Scientist: The target is the DUF7683 domain-containing protein from Geminocystis.
Target sequence: MIKRFFRSFQKEGEDLVGEKLLNNVNLEELQKLFKVDGNNPMYDCYLIENQEQFDYLQNKFNVNLNDELYDYYLETDTFSEDN
Starting binder: MEITIQINRVASERTGERIYVVKARVRRRGGERLLATAFRISPDLDDILRAVPDVLREALEKARQ

Co-folded model of the target and the binder:
């Protein structure tokens, strides 16, 4: 199972200050937004760093952003599938 | 500095095919922020096991700049 998260951190330090699970992710739209290849499943962590990225995430997932106080990342966690 | 390696079997979001993923994550000790990551995927677990040193090296290089 693959879960994608919008995670926020203080600009100073290492502490996580917020986390939201992203539902109904469209991988193709994310690939275009972060300018990665269509073969890239986007399992890295991605710093959210431009207005187009912020606007997309705010509109699609109802996240609030203050990039003066926080850094924001798109992160992906993988979980083993039980069979 | 701490480095973790995680290997999982997952279903591809696009095709539903079962694949293995190896991912390295680099953090400062006690920190939650990821300094760097690297990953590989393969349907063959032996490929993934062989990729571990390269994935570690790539993540460490990214973390140092």
């Amino acid at each position: 199972m693959i879960k994608r998260f919008f995670r926020s951190f203080q600009k100073e330090g290492e502490d996580l200050v917020g986390e939201k699970l992203l539902n109904n992710v469209n991988l193709e739209e994310l690939q275009k937004l972060f300018k990665v290849d269509g073969n890239n499943p986007m399992y890295d962590c991605y710093l959210i760093e431009n207005q187009e990225q912020f606007d997309y995430l705010q509109n699609k997932f109802n996240v609030n952003l203050n990039d003066e106080l926080y850094d924001y990342y798109l992160e992906t966690d993988t979980f083993s599938e039980d069979n | 500095m701490e480095i973790t390696i995680q290997i999982n079997r997952v279903a591809s979001e696009r095709t539903g095919e079962r694949i293995y993923v190896v991912k390295a994550r680099v953090r400062r000790r006690g920190g939650e922020r990821l300094l760097a990551t690297a990953f590989r995927i393969s349907p063959d677990l032996d490929d993934i096991l062989r990729a571990v040193p390269d994935v570690l090296r790539e993540a460490l290089e990214k973390a140092r700049q």
Structures and binding effects alike are computed, the effects by scoring interfaces that a model generated, and nothing here is measured. The first trial makes one replacement in the binder's first strand, N8Q. What does N8 do, and how does the change fare?

Colleague: Binder N8 hydrogen-bonds to T78 and S80 of the target and rests against T78. N8Q is predicted to weaken binding greatly, so N8 stays. Q8 still bonds to T78, adds a bond to that residue's backbone and reaches F79, but it loses S80. Nearby, binder Q6 loses its bond to the backbone of T78, and binder R25 loses its salt bridge with target D77. The extra length of glutamine probably suits this spot poorly.

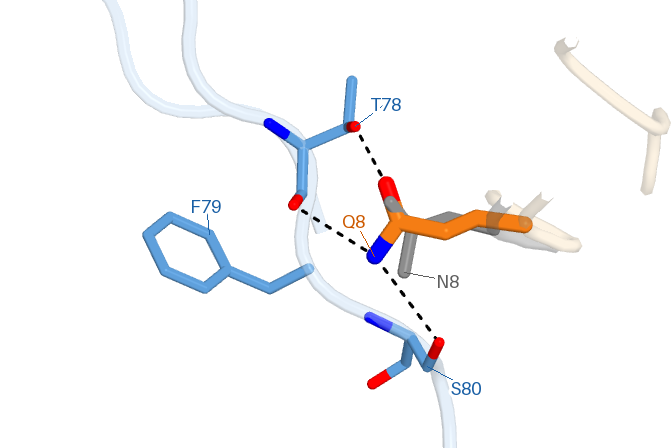
Close-up of N8Q, with the old side chain in gray, the new one in orange and target residues T78, F79 and S80 in blue. These views use one predicted model apiece and draw its polar contacts as dashes; the text follows the consensus of the predictions, so the two can differ.

Scientist: The next trial combines E13R, E32L and A38R. What are those three residues doing beforehand?

Colleague: E13, in the loop after the first strand, lies against target I2 and forms a salt bridge with target R4. E32, in the loop after the second strand, pairs backbone to backbone with target E14, bonds to the backbone of L16 and sits near D15, a like charge. A38, in the third strand, makes only slight contact with target D44. Together the replacements are predicted to bind much more weakly, and none is kept. The model doesn't place this variant reliably, so its new contacts can't be read. E13R would set a positive charge near R4, a plausible part of the loss, but the trial can't divide the blame.

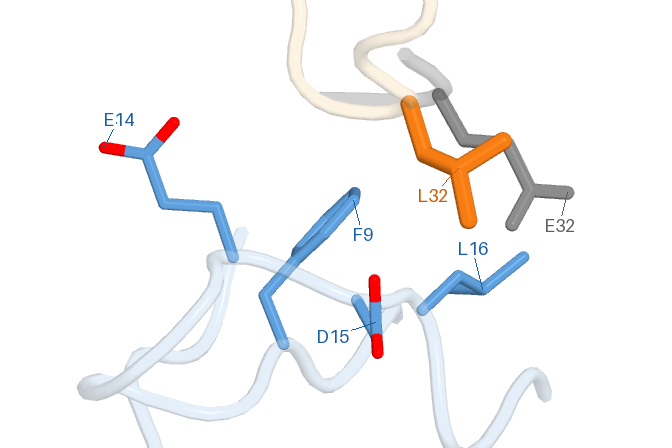
Close-up of E32L, with target residues F9, E14, D15 and L16.

Scientist: Now R33F, F39D and K62L go in together. What is at stake?

Colleague: A good deal at R33. This loop arginine has a salt bridge with target D71, hydrogen bonds to Y73 and to the backbones of Q10 and G13, a backbone pairing with E14, and contact with F9. F39, in the third strand, covers target P41, Y43 and D44, while K62, in the helix, only grazes D44. The set is predicted to weaken binding by a wide margin, and the working design is unchanged. Again the variant has no dependable placement. R33F removes the positive charge that pairs with D71, which may contribute, though the three effects can't be separated.

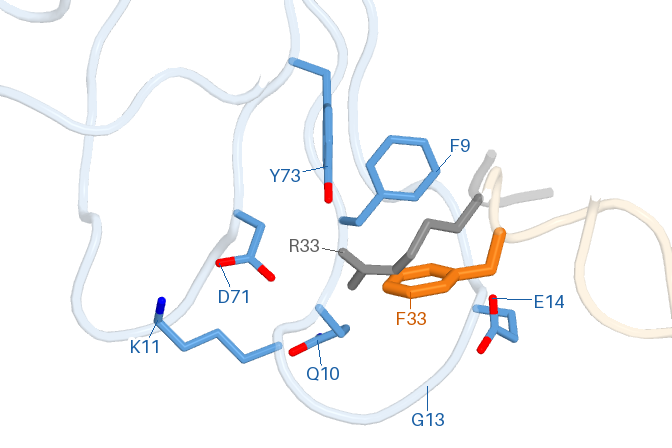
Close-up of R33F laid onto the earlier design's pose, with target residues F9, Q10, K11, G13, E14, D71 and Y73.

Scientist: What about A11Q, R14K and R28Y as a group?

Colleague: A11 lightly meets target I2, and R14 lightly meets G38 and N39. R28 does more, lying against target E14 and forming a salt bridge with it. A large loss of binding is predicted, so all three original residues remain. Q11 and K14 still make only slight contacts, with I2 and G38. Y28 stays against E14 without the salt bridge, and binder R33 gains contact with D71 but loses its bond to the backbone of G13. The missing charge pair at E14 is a likely contributor, not a proven one, since three residues change at once.

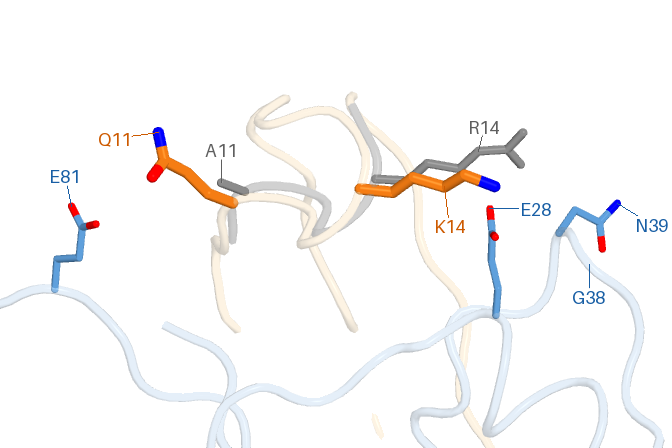
Close-up of R14K and A11Q, with target residues E28, G38, N39 and E81.

Scientist: Position 14 comes up again, this time alone: R14Q. Does it matter which polar side chain sits there?

Colleague: The arginine has only that light contact with target G38 and N39. R14Q is predicted to bind more tightly, and Q14 joins the working design. The glutamine rests against target L27 and hydrogen-bonds to the backbone of G38. An uncharged polar side chain probably serves this spot better than a charged one that finds no partner.

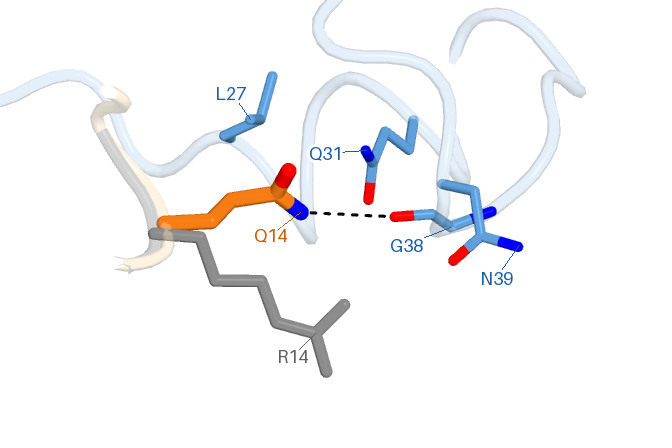
Close-up of R14Q, with target residues L27, Q31, G38 and N39.

Scientist: With Q14 in place, the next replacement is T37H in the third strand. What does the threonine contribute?

Colleague: T37 hydrogen-bonds to target D44 and to the backbone of C45. T37H is predicted to weaken binding severely, so the threonine stays. Yet H37 keeps both bonds and adds contact with D44 and C45, and binder R25 gains a bond to the backbone of T76. The one visible loss is a salt bridge between binder K62 and D44. The contacts don't really account for so large a drop; the bulk of histidine may be part of it.

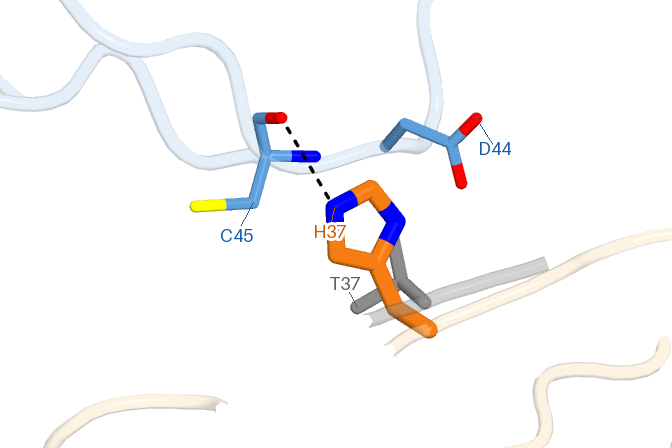
Close-up of T37H, with target residues D44 and C45.

Scientist: Then E13R is tried by itself. Can it be judged now?

Colleague: Yes. E13 still touches target I2 and pairs with R4, and nothing else changes in this trial. Binding is predicted to become far weaker, and E13 is retained. There is no trustworthy placement to read new contacts from, but swapping a negative charge for a positive one opposite R4 probably turns attraction into repulsion.

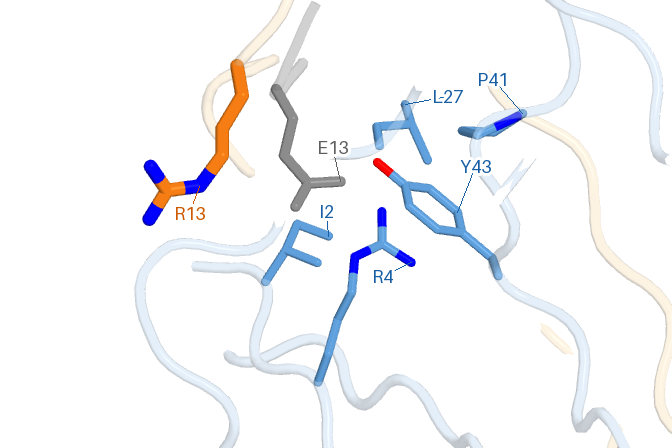
Close-up of E13R, with target residues I2, R4, L27, P41 and Y43.

Scientist: K23Y puts an aromatic ring in the second strand. What would it replace?

Colleague: A lysine that hydrogen-bonds to the backbones of target Y43 and T76. The replacement is predicted to weaken binding, clearly though not drastically, and K23 remains. Y23 keeps the bond at Y43 and gains contact with Y43 and T78, while binder V10 newly reaches M1. The bond to T76 is gone, and the added aromatic contact apparently doesn't make up for it.

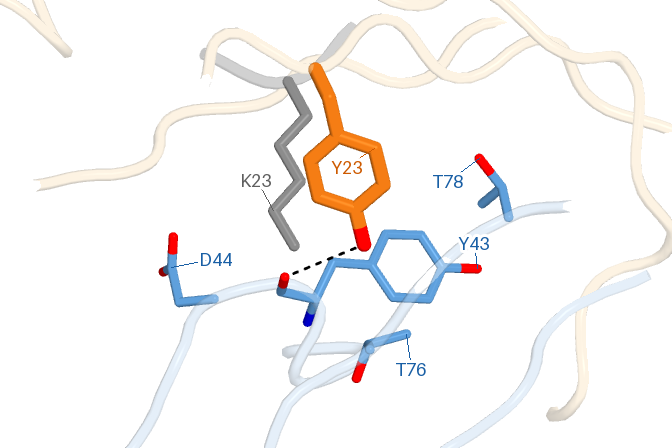
Close-up of K23Y, with target residues Y43, D44, T76 and T78.

Scientist: Next come N8D, R9Y and R18P together. What do the old residues hold?

Colleague: N8 has its bonds to target T78 and S80, R9 brushes F79 and S80, and R18, in the second strand, forms a salt bridge with E81. The trio is predicted to bind more weakly, so the working design keeps its own residues. D8 preserves the contacts of N8, and Y9 gains backbone bonds to S80 and E81. P18 has no lasting contact with the target. Losing the charge pair with E81 is the visible cost, but this trial can't show that it causes the result.

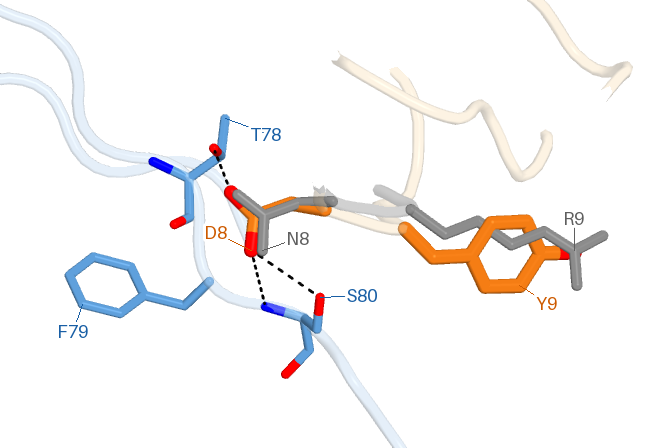
Close-up of N8D and R9Y, with target residues T78, F79 and S80.

Scientist: And R9K, E13K and F39E?

Colleague: R9 has slight contact with target F79 and S80, E13 pairs with R4, and F39 covers P41, Y43 and D44. Binding is predicted to weaken greatly, and the trial is set aside. The variant's position is too uncertain to describe contacts. E13K again puts a positive charge opposite R4, which likely hurts as E13R does, though the shares of the other two remain unknown.

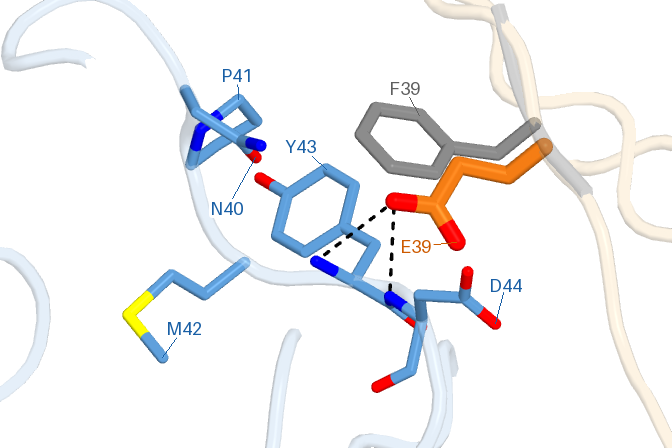
Close-up of F39E, with target residues N40, P41, M42, Y43 and D44.

Scientist: Position 37 returns with a smaller side chain, T37S. What is there to lose?

Colleague: The bonds to target D44 and to the backbone of C45. T37S is predicted to leave binding about the same, so it isn't adopted. S37 keeps both bonds, while binder R33 loses its bond to Y73. Serine is small and carries the same hydroxyl group, which probably explains why it is tolerated.

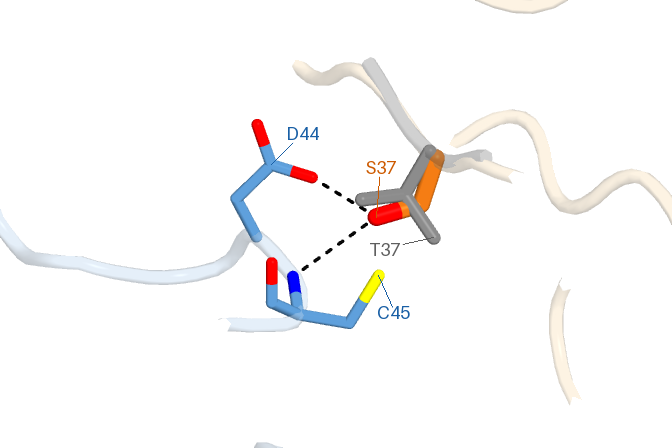
Close-up of T37S, with target residues D44 and C45.

Scientist: How about Q6H, Q14T and R33S in one trial?

Colleague: Q6 bonds to the backbone of target T78, Q14 has its contacts with L27 and G38, and R33 has its broad set around F9, E14, D71 and Y73. The combination is predicted to bind much more weakly, and all three originals stay. H6 finds no stable partner, T14 only skims L27, and S33 keeps just E14. Binder E32 also loses its bond to the backbone of L16. Serine can't replace arginine's charge at D71, a likely factor among several.

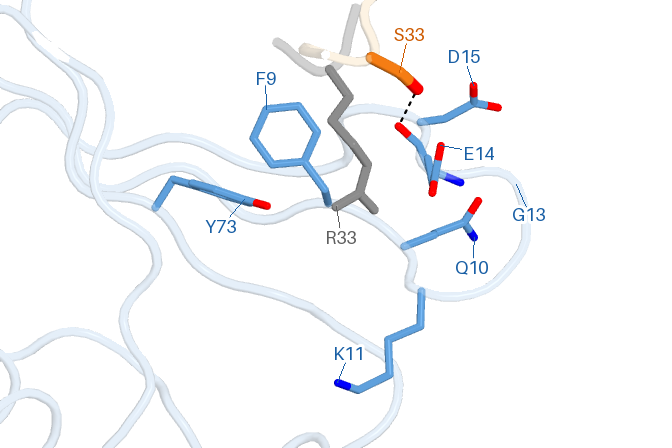
Close-up of R33S, with target residues F9, Q10, K11, G13, E14, D15 and Y73.

Scientist: A38Y is a big jump in size. Does the larger side chain find anything?

Colleague: A38 has only faint contact with target D44. The prediction shows essentially no change in binding, so alanine stays. Y38 also meets D44 only faintly, so the added size seems to gain nothing.

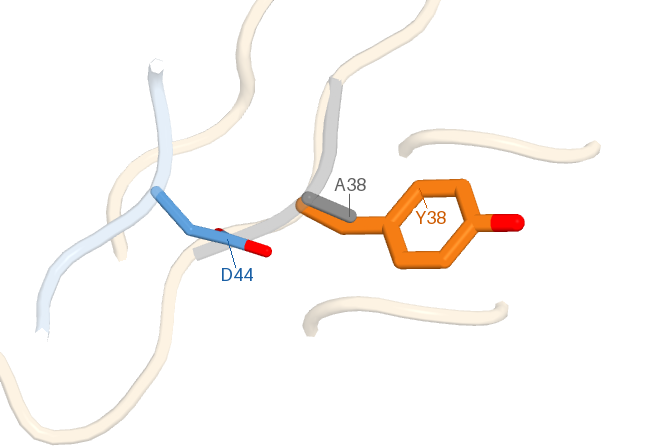
Close-up of A38Y, with target residue D44.

Scientist: Now V21K, R25H and I41F, all in strands. What do they support?

Colleague: V21 and I41 both lie against target Y43, and R25 forms a salt bridge with D77. Together the replacements are predicted to weaken binding heavily, so none is taken up. No reliable placement emerges. V21K puts a charge where a nonpolar side chain meets an aromatic ring, a possible reason, but the three can't be told apart.

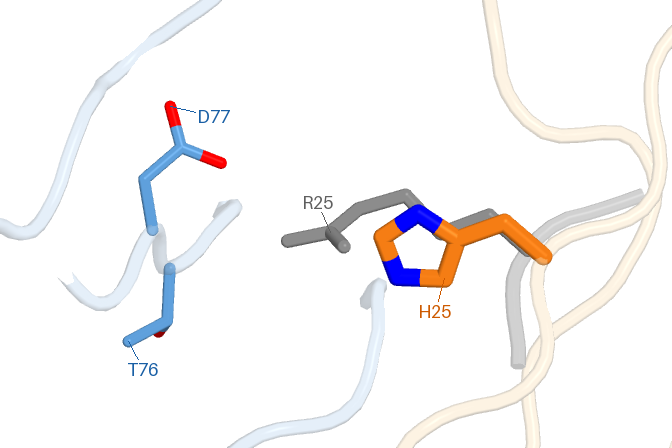
Close-up of R25H laid onto the earlier design's pose, with target residues T76 and D77.

Scientist: E32Q removes one charge near target D15. Does that help?

Colleague: E32 pairs with the backbone of target E14, bonds to the backbone of L16 and touches L16, with D15 close by. Binding is predicted to hold steady, and E32 is kept. Q32 retains all those contacts without the like charge near D15. The charge itself probably matters little here.

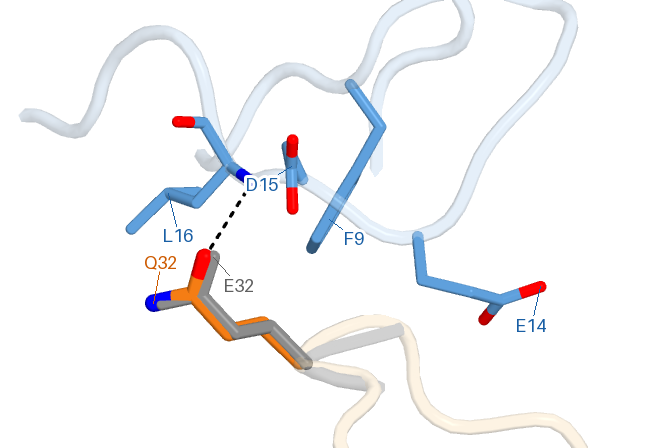
Close-up of E32Q, with target residues F9, E14, D15 and L16.

Scientist: The next set is Y20W, L34P and E58K. Do all three face the target?

Colleague: Only L34 does, resting against target C45 from its loop. Y20, in the second strand, and E58, in the helix, have no lasting contact. The set is predicted to strengthen binding, and all three replacements enter the working design. P34 touches F9, C45, Y73 and E75, while W20 and K58 still miss the target. Binder R25 gains a salt bridge with E75, and R33 now meets Y73. The wider nonpolar contact at P34 is a plausible source of the gain, but no trial isolates it.

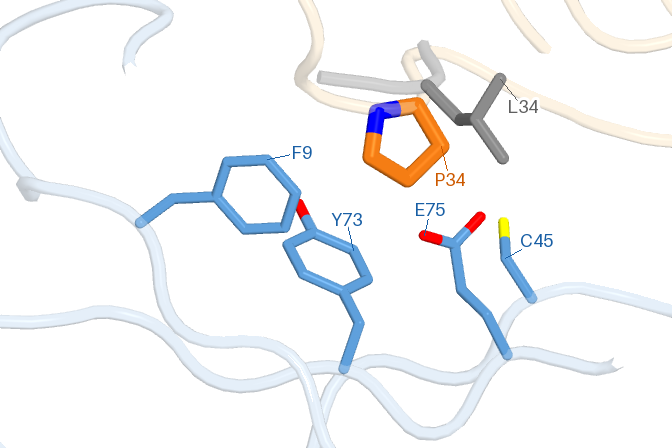
Close-up of L34P, with target residues F9, C45, Y73 and E75.

Scientist: Building on that, A11L offers a larger nonpolar side chain. Does it reach the target?

Colleague: A11 only just meets target I2. A11L is predicted to make no real difference, and alanine remains. L11 has no lasting contact at all, which fits the flat result.

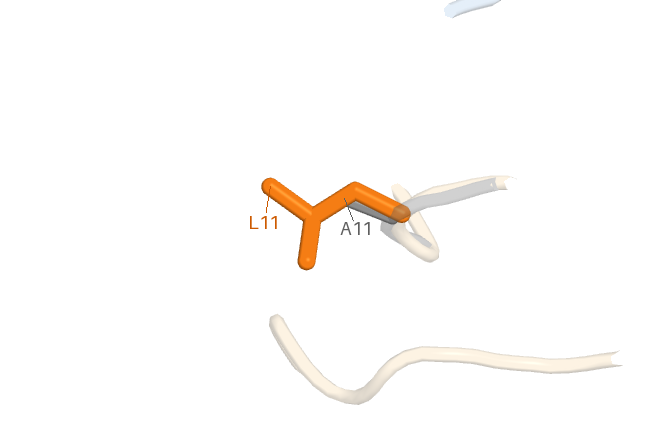
Close-up of A11L, with no target residue near enough to be drawn.

Scientist: And R18K, which keeps the positive charge?

Colleague: R18 has its salt bridge with target E81. Predicted binding is about unchanged, so R18 stays. K18 makes no steady contact, so that salt bridge probably adds little. Its loss alone is then a poor explanation for the weaker trio with R18P.

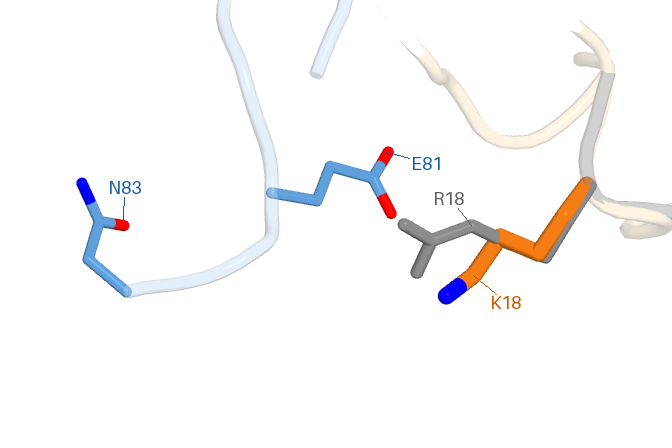
Close-up of R18K, with target residues E81 and N83.

Scientist: Which design stands as the best overall?

Colleague: The one carrying R14Q, Y20W, L34P and E58K, which is predicted to bind more tightly than the start.
Final binder: MEITIQINRVASEQTGERIWVVKARVRRRGGERPLATAFRISPDLDDILRAVPDVLRKALEKARQ

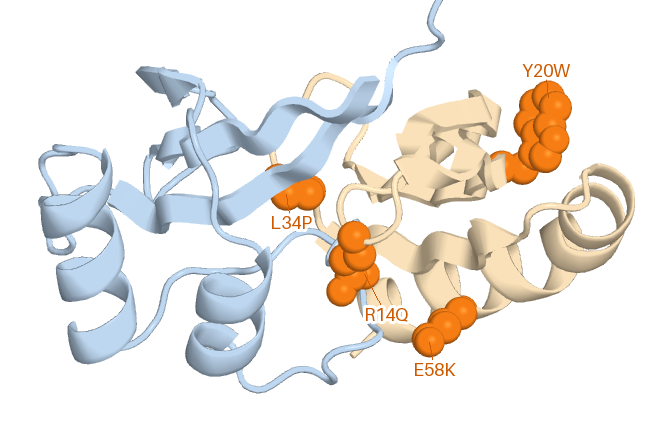
The whole final complex, with the target in pale blue, the binder in pale orange and the side chains that differ from the start as orange spheres.

Scientist: What, then, does this target want from a binder?

Colleague: The predictions favor a negative side chain at 13, facing target R4; this is the firmest charge lesson, because E13R fails alone. They favor asparagine at 8 for T78 and S80, with the longer glutamine best avoided. At 37 they favor a small hydroxyl side chain for D44 and C45, either threonine or serine, and not histidine. Lysine at 23 does better than tyrosine, and glutamine at 14 better than arginine.

Other positions look important with less certainty, because they change only in groups. R33 makes the most contacts, and both sets that remove it fare badly. R28 pairs with E14, and R25 with acidic residues on the target. V21, F39 and I41 gather around Y43, so nonpolar side chains seem sensible there and charged ones risky. Proline at 34 is promising, but it arrives with two other replacements.

Elsewhere there is some freedom: E32Q, A38Y, A11L and R18K each leave predicted binding about level. Overall, the predictions favor matching charges and keeping side chains that fit over simply adding bulk.